The target was the UPF0250 protein SO_1163 from Gammaproteobacteria.

Target sequence: MLNTKFDELMEFPCAFPFKVVGDAHETLTDRVVAVVQKHAPGDYSPTVKASSKGSYYSVTIRVTVTSKDHIETLYTELANIEGVRRVL

Starting minibinder sequence: MNEKEKEKIIKILEKIMKLIEELLKTEDLSKEQRHKIFMEIRELFFEVLDYIEDEELKEYFFDGILKYQDNLRMLKKFIKFFLKIFENN

Structure prediction before any mutation:
């Protein structure tokens, strides 16, 4: 579990980029947006990159976060998405 | 990994090191200035991650920055070690 010091490093609210890496599946981006919408309703235009072999997608989504607890919640919920391997 | 790709990664890692040093040594930075530098560091993390093609090396970097990103002294040590891998082969 993350126990971050982001409140010492950052000002809130801010636009915070999350990078979500998961198995290459056409629904990954939609599933990421759905989790983000649950915790930060808004309009999102995520970017997606495939790994060199095409086995993984990397979804980058910028989310307005209001606190370190908000970031930690998003990390946790994004990591729980089926097929997600890493969240930064 | 060819020499152009390696050199680009090294340059980005060196910039990350300089930014971490600025956060560690500059006591008079405003909260806004700290935020700006930290967010730039994070953007550079993403750039390195997008550029590394070797999956094992990418995962190693990803896991290290995730573990240390909010502990600047440990993050600096990790980045320095990672940079040495490229410089010394």
């Amino acid at each position: 579990m993350l126990n971050t010091k982001f409140d010492e490093l950052m000002e809130f609210p801010c636009a915070f980029p999350f990078k979500v890496v998961g198995d290459a599946h056409e629904t990954l981006t939609d599933r990421v947006v759905a989790v983000v919408q649950k915790h930060a309703p808004g309009d999102y235009s995520p970017t997606v990159k495939a790994s060199s072999k095409g086995s993984y997608y990397s979804v980058t989504i910028r989310v307005t976060v209001t606190s370190k607890d908000h970031i930690e919640t998003l990390y946790t919920e994004l990591a729980n998405i089926e097929g997600v391997r890493r969240v930064l | 990994m060819n020499e152009k790709e390696k050199e680009k990664i090294i340059k980005i890692l060196e910039k990350i090191m300089k930014l971490i040093e600025e956060l560690l040594k500059t006591e008079d930075l405003s909260k806004e200035q700290r935020h700006k530098i930290f967010m730039e560091i994070r953007e550079l993390f993403f750039e390195v991650l997008d550029y590394i093609e070797d999956e094992e090396l990418k995962e190693y970097f990803f896991d290290g920055i995730l573990k240390y990103q909010d502990n600047l002294r440990m993050l600096k040590k990790f980045i320095k070690f990672f940079l040495k891998i490229f410089e010394n082969n």

All structures and binding effects described here were computed, not measured.

## Mutant 1: R42→M

R42, in the binder's helix 2, lay against target F16 and hydrogen-bonded to Y75 and the backbone of P17 and L88. With R42→M, predicted affinity decreased sharply. Methionine touched only target L2, and binder D70 lost its hold on target K5 and F6. The likely cause was the loss of arginine's hydrogen bonds, which methionine cannot replace. The starting design remained the incumbent, the best design so far.

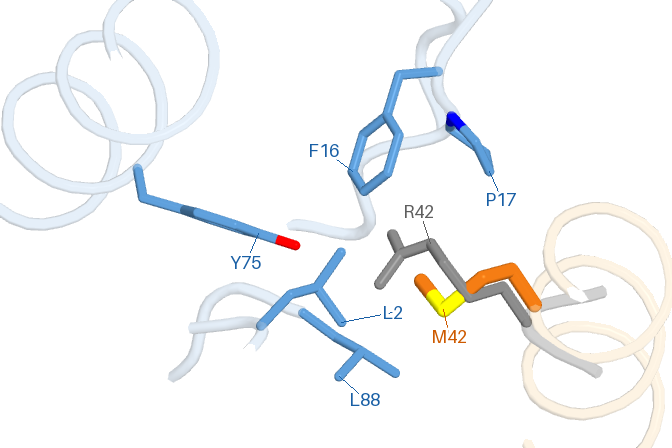
R42→M, with the old side chain gray, the new one orange, and target L2, F16, P17, Y75 and L88 blue. Only one of the repeated predictions is pictured each time, with dashes for its possible hydrogen bonds; only those that persist from model to model count as bonds in the text.

## Mutant 2: H35→M

The edit H35→M changed a helix 2 residue that touched target M10, E11 and C14 and hydrogen-bonded to the E11 backbone. It was predicted to be harmful and was dropped. Methionine kept only the M10 contact, suggesting that a greasy side chain was a poor substitute for a polar link to the target's main chain.

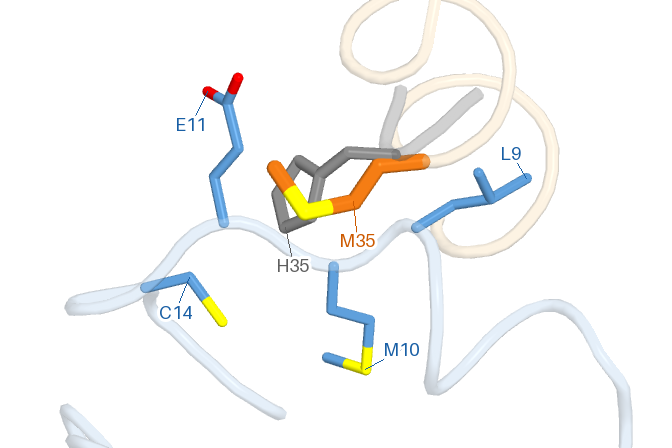
H35→M beside target L9, M10, E11 and C14.

## Mutant 3: D63→N

D63 in helix 3 formed a salt bridge with target R86. D63→N reduced predicted binding, so aspartate stayed. Asparagine still hydrogen-bonded to R86, and because the two side chains are nearly the same shape, the missing negative charge was the probable cause.

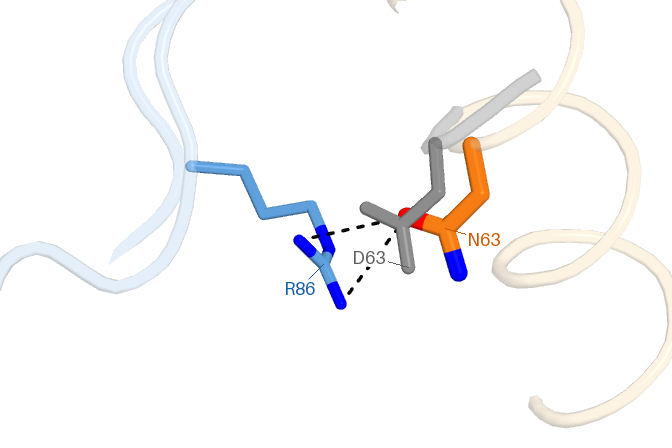
D63→N with target R86.

## Mutant 4: L66→I

L66, also in helix 3, rested on the target's terminal L88. Predicted binding improved with L66→I, and this mutant became the incumbent. Isoleucine lay against target R86, while binder F62 lost contact with target V87. Branching closer to the backbone may have suited this strand, though the contacts alone did not explain the gain.

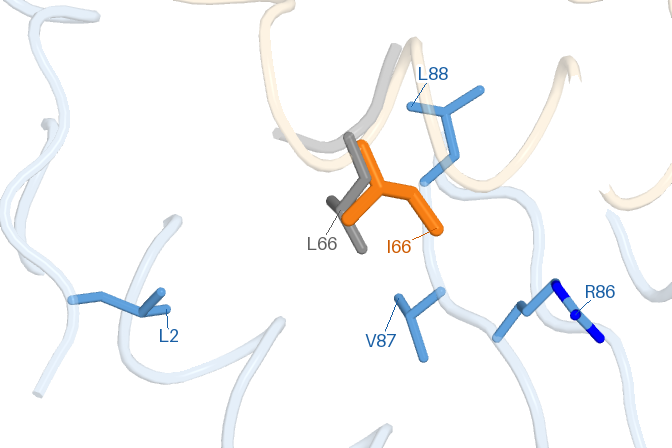
L66→I near target L2, R86, V87 and L88.

## Mutant 5: D70→T

D70, in the loop after helix 3, touched target K5 and F6 and hydrogen-bonded to the K5 backbone. The predicted effect of D70→T was positive. Threonine preserved those interactions and also reached target L9, plausibly because its methyl group suited this hydrophobic patch better than a carboxylate did. The incumbent now carried L66→I/D70→T.

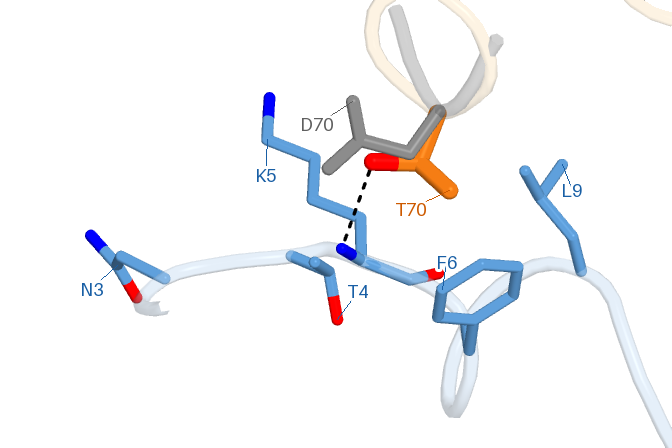
D70→T alongside target K5, F6 and L9.

## Mutant 6: E32→R

E32 in helix 2 only grazed target E11. E32→R left predicted binding essentially unchanged and was not kept. Arginine leaned on E11, with a hydrogen bond from the binder's backbone, but formed no salt bridge. Reversing the charge probably mattered little at so peripheral a site.

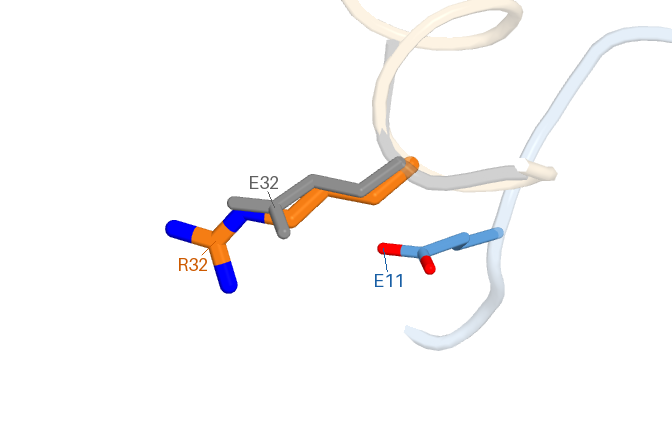
E32→R with target E11.

## Mutant 7: F46→I

From helix 2, F46 covered target P17, K19 and L88. F46→I was predicted to be harmless, but without a gain it was set aside. Isoleucine held P17 and K19 and let go of L88, so a smaller hydrophobe seemed sufficient. Binder R42 also lost its hydrogen bond to target Y75, and binder D50 its salt bridge to target K49, at no evident net cost.

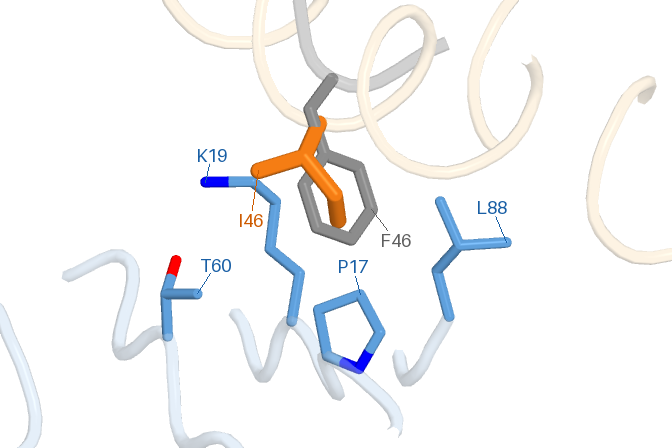
F46→I among target P17, K19, T60 and L88.

## Mutant 8: E59→A

E59 in helix 3 lay along target R86 and formed a salt bridge with it. After E59→A, predicted affinity was about the same, and the incumbent stood. Alanine scarcely reached R86. Binder D63 still paired with that arginine, which may have made E59's charge redundant: salt bridges to the same residue need not be equally valuable.

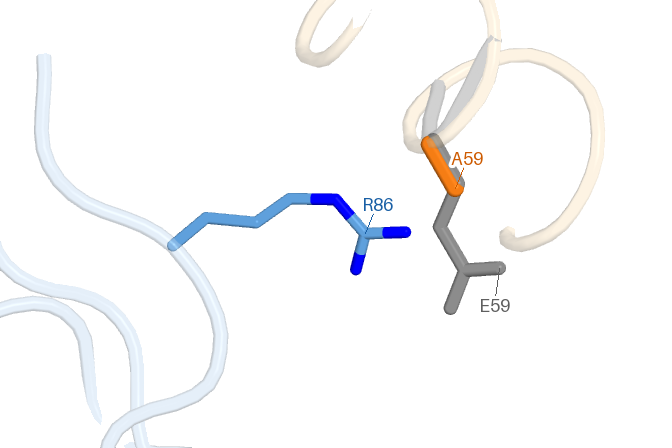
E59→A with target R86.

## Mutant 9: R42→F

R42→F placed an aromatic ring where arginine had touched target F16 and hydrogen-bonded to P17, L88 and Y75. The predicted effect was strongly negative, and arginine was retained. Phenylalanine did fit against F16, P17 and L88, but made no hydrogen bonds, and binder H35 and M39 lost contacts nearby. As with methionine, hydrophobic bulk apparently could not replace bonds to the target's backbone.

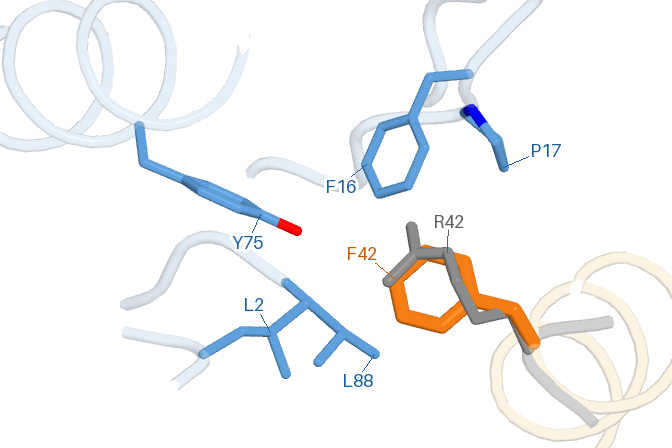
R42→F near target F16, P17, Y75 and L88.

## Mutant 10: F62→M

F62 in helix 3 sat against target V21, R86 and L88. F62→M made no clear difference to predicted binding and was not adopted. Methionine reached the same residues, suggesting that a flexible hydrophobe could stand in for the ring. Binder E59 lost its salt bridge to R86, in keeping with that pairing being dispensable.

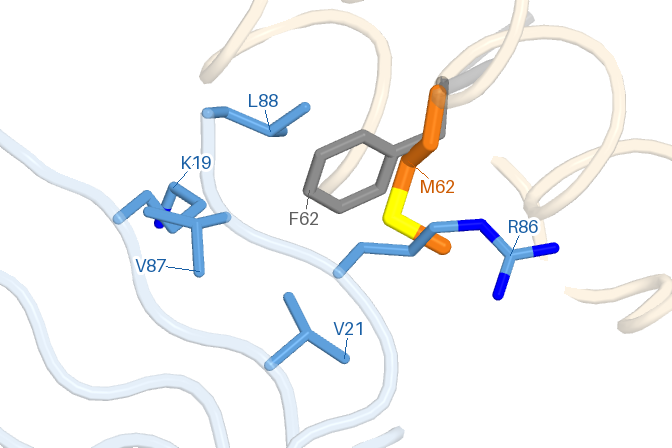
F62→M against target V21, R86 and L88.

## Mutant 11: H35→S

H35→S shortened the side chain that spanned target M10, E11 and C14 and bonded to the E11 backbone. The predicted effect was neutral, so histidine stayed. Serine gave up C14 but kept the M10 and E11 contacts and the hydrogen bond, and its main chain bonded to that of target L9. Set beside the methionine result, this suggested that hydrogen bonding mattered more here than size.

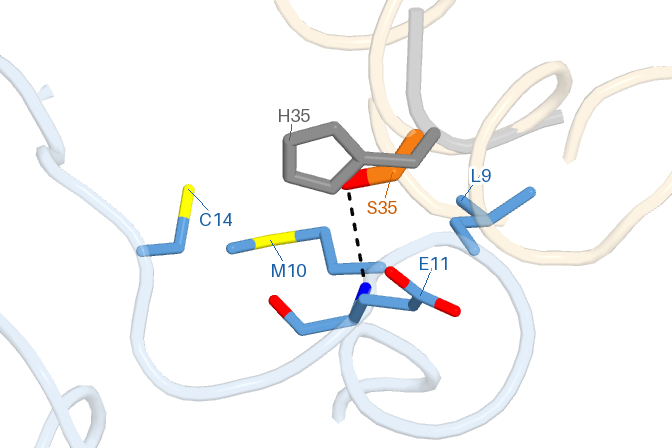
H35→S beside target L9, M10, E11 and C14.

## Mutant 12: E32→H

E32→H replaced the glutamate that just brushed target E11. Predicted affinity held about level, and the edit was not carried forward. Histidine touched E11 and hydrogen-bonded to it through both side chain and backbone, while binder K31 lost its own contact with E11. As with arginine, added contacts at this edge seemed to be worth little.

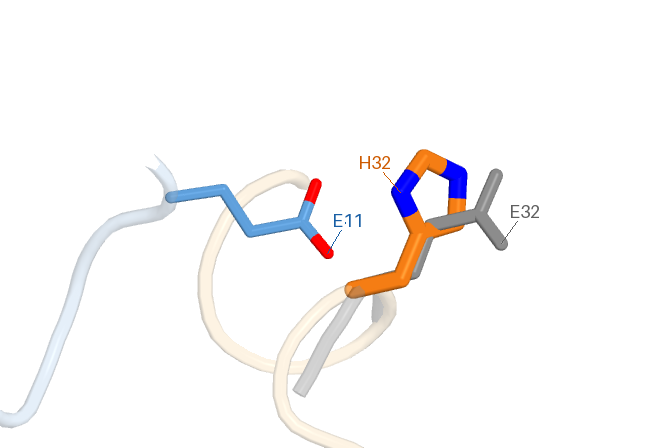
E32→H with target E11.

## Mutant 13: F38→V

F38 in helix 2 nestled against target F6, L9 and M10. F38→V greatly reduced predicted binding and was discarded. Valine reached only L9. Binder K31 also lost its hydrogen bond to the target's D7 backbone, and binder M39 lost target M10 and C14. The small side chain probably left this hydrophobic patch underfilled, loosening the surrounding interface.

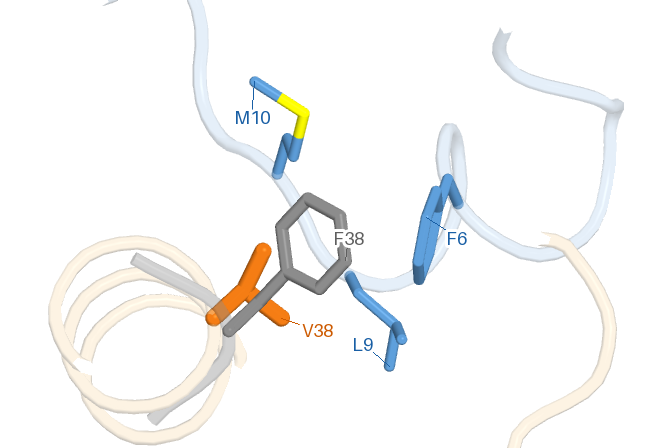
F38→V facing target F6, L9 and M10.

## Mutant 14: F62→L

F62→L put a branched aliphatic side chain in place of the ring lying on target V21, R86 and L88. Predicted binding was about unchanged, leaving the incumbent in place. Leucine kept R86 and L88 but missed V21. Elsewhere, binder E55 gained hydrogen bonds to target S52, while the binder's R42 and D50 lost their links to target Y75 and K19, respectively. Like methionine, leucine apparently supplied enough hydrophobic surface.

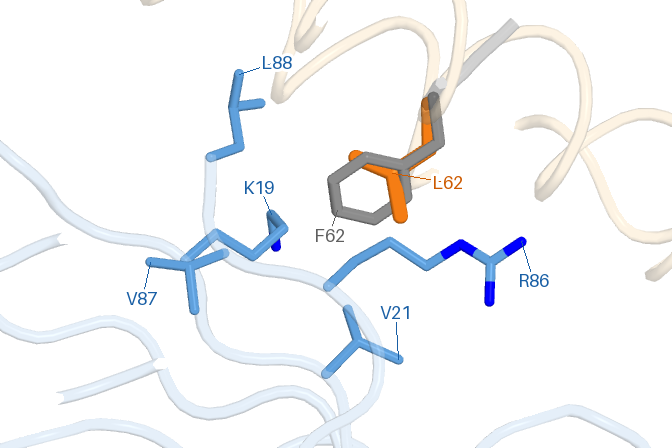
F62→L near target V21, R86 and L88.

## Mutant 15: L49→I

L49 in helix 2 touched target K19. L49→I was predicted to be neither helpful nor harmful, and leucine was kept. Isoleucine only skimmed target K19 and L88, while binder F62 picked up contact with K19, perhaps making up the difference.

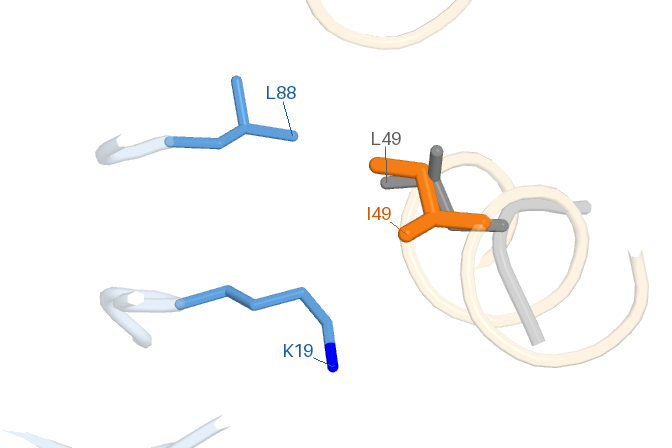
L49→I with target K19 and L88.

## Mutant 16: Q69→N

In the incumbent, loop residue Q69 touched target F6 and hydrogen-bonded to Y75. Predicted affinity decreased with Q69→N, so glutamine stayed. Asparagine kept F6 but lost Y75, and binder L72 slipped away from target L9. The chemistry was the same, but the amide was probably one methylene too short to reach the tyrosine.

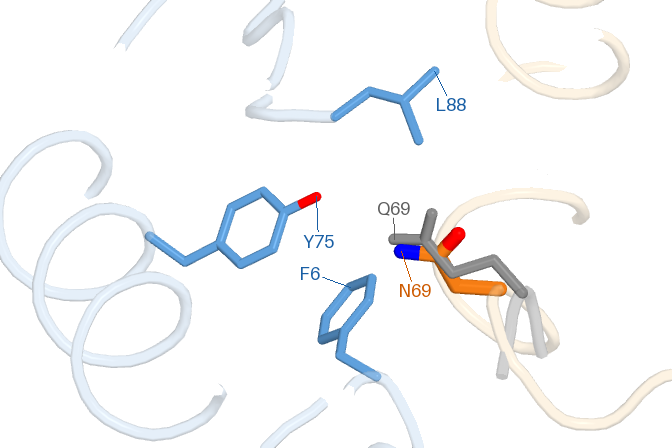
Q69→N near target F6, Y75 and L88.

## What this target wants

The best design overall was L66→I/D70→T, with improved predicted binding over the start and a confidently modelled interface.

Final sequence: MNEKEKEKIIKILEKIMKLIEELLKTEDLSKEQRHKIFMEIRELFFEVLDYIEDEELKEYFFDGIIKYQTNLRMLKKFIKFFLKIFENN

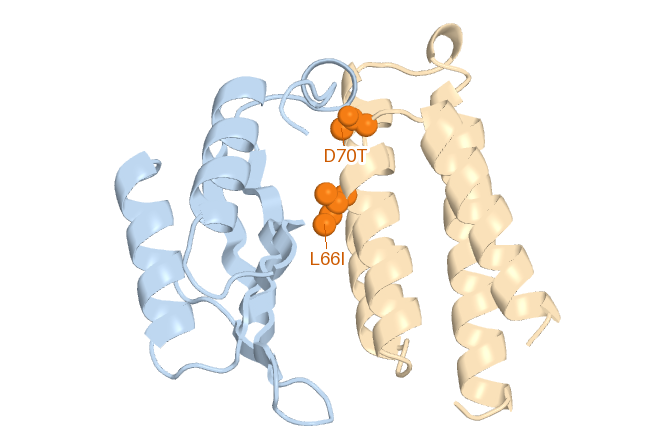
The final complex, with the target pale blue, the binder pale orange, and the L66→I/D70→T side chains as orange spheres.

The predictions favored two anchors on the binder's helix 2: arginine at 42, hydrogen-bonding to the backbone of target P17 and L88, and a large hydrophobe, phenylalanine, at 38 against target F6, L9 and M10. Around these, they favored a hydrogen-bonding side chain at binder 35 for the target's E11 backbone, a negative charge at 63 for target R86, and glutamine's reach at 69 for target Y75. The predicted gains came from isoleucine at 66, on the target's terminal strand, and threonine at 70, beside target K5, F6 and L9.

Binder positions 46, 49 and 62 tolerated the other hydrophobes tried, while 32 and 59 needed no particular charge. The changes to avoid, by these predictions, were trading backbone hydrogen bonds for hydrophobic contact at 35 or 42, shrinking 38, neutralizing 63 and shortening 69.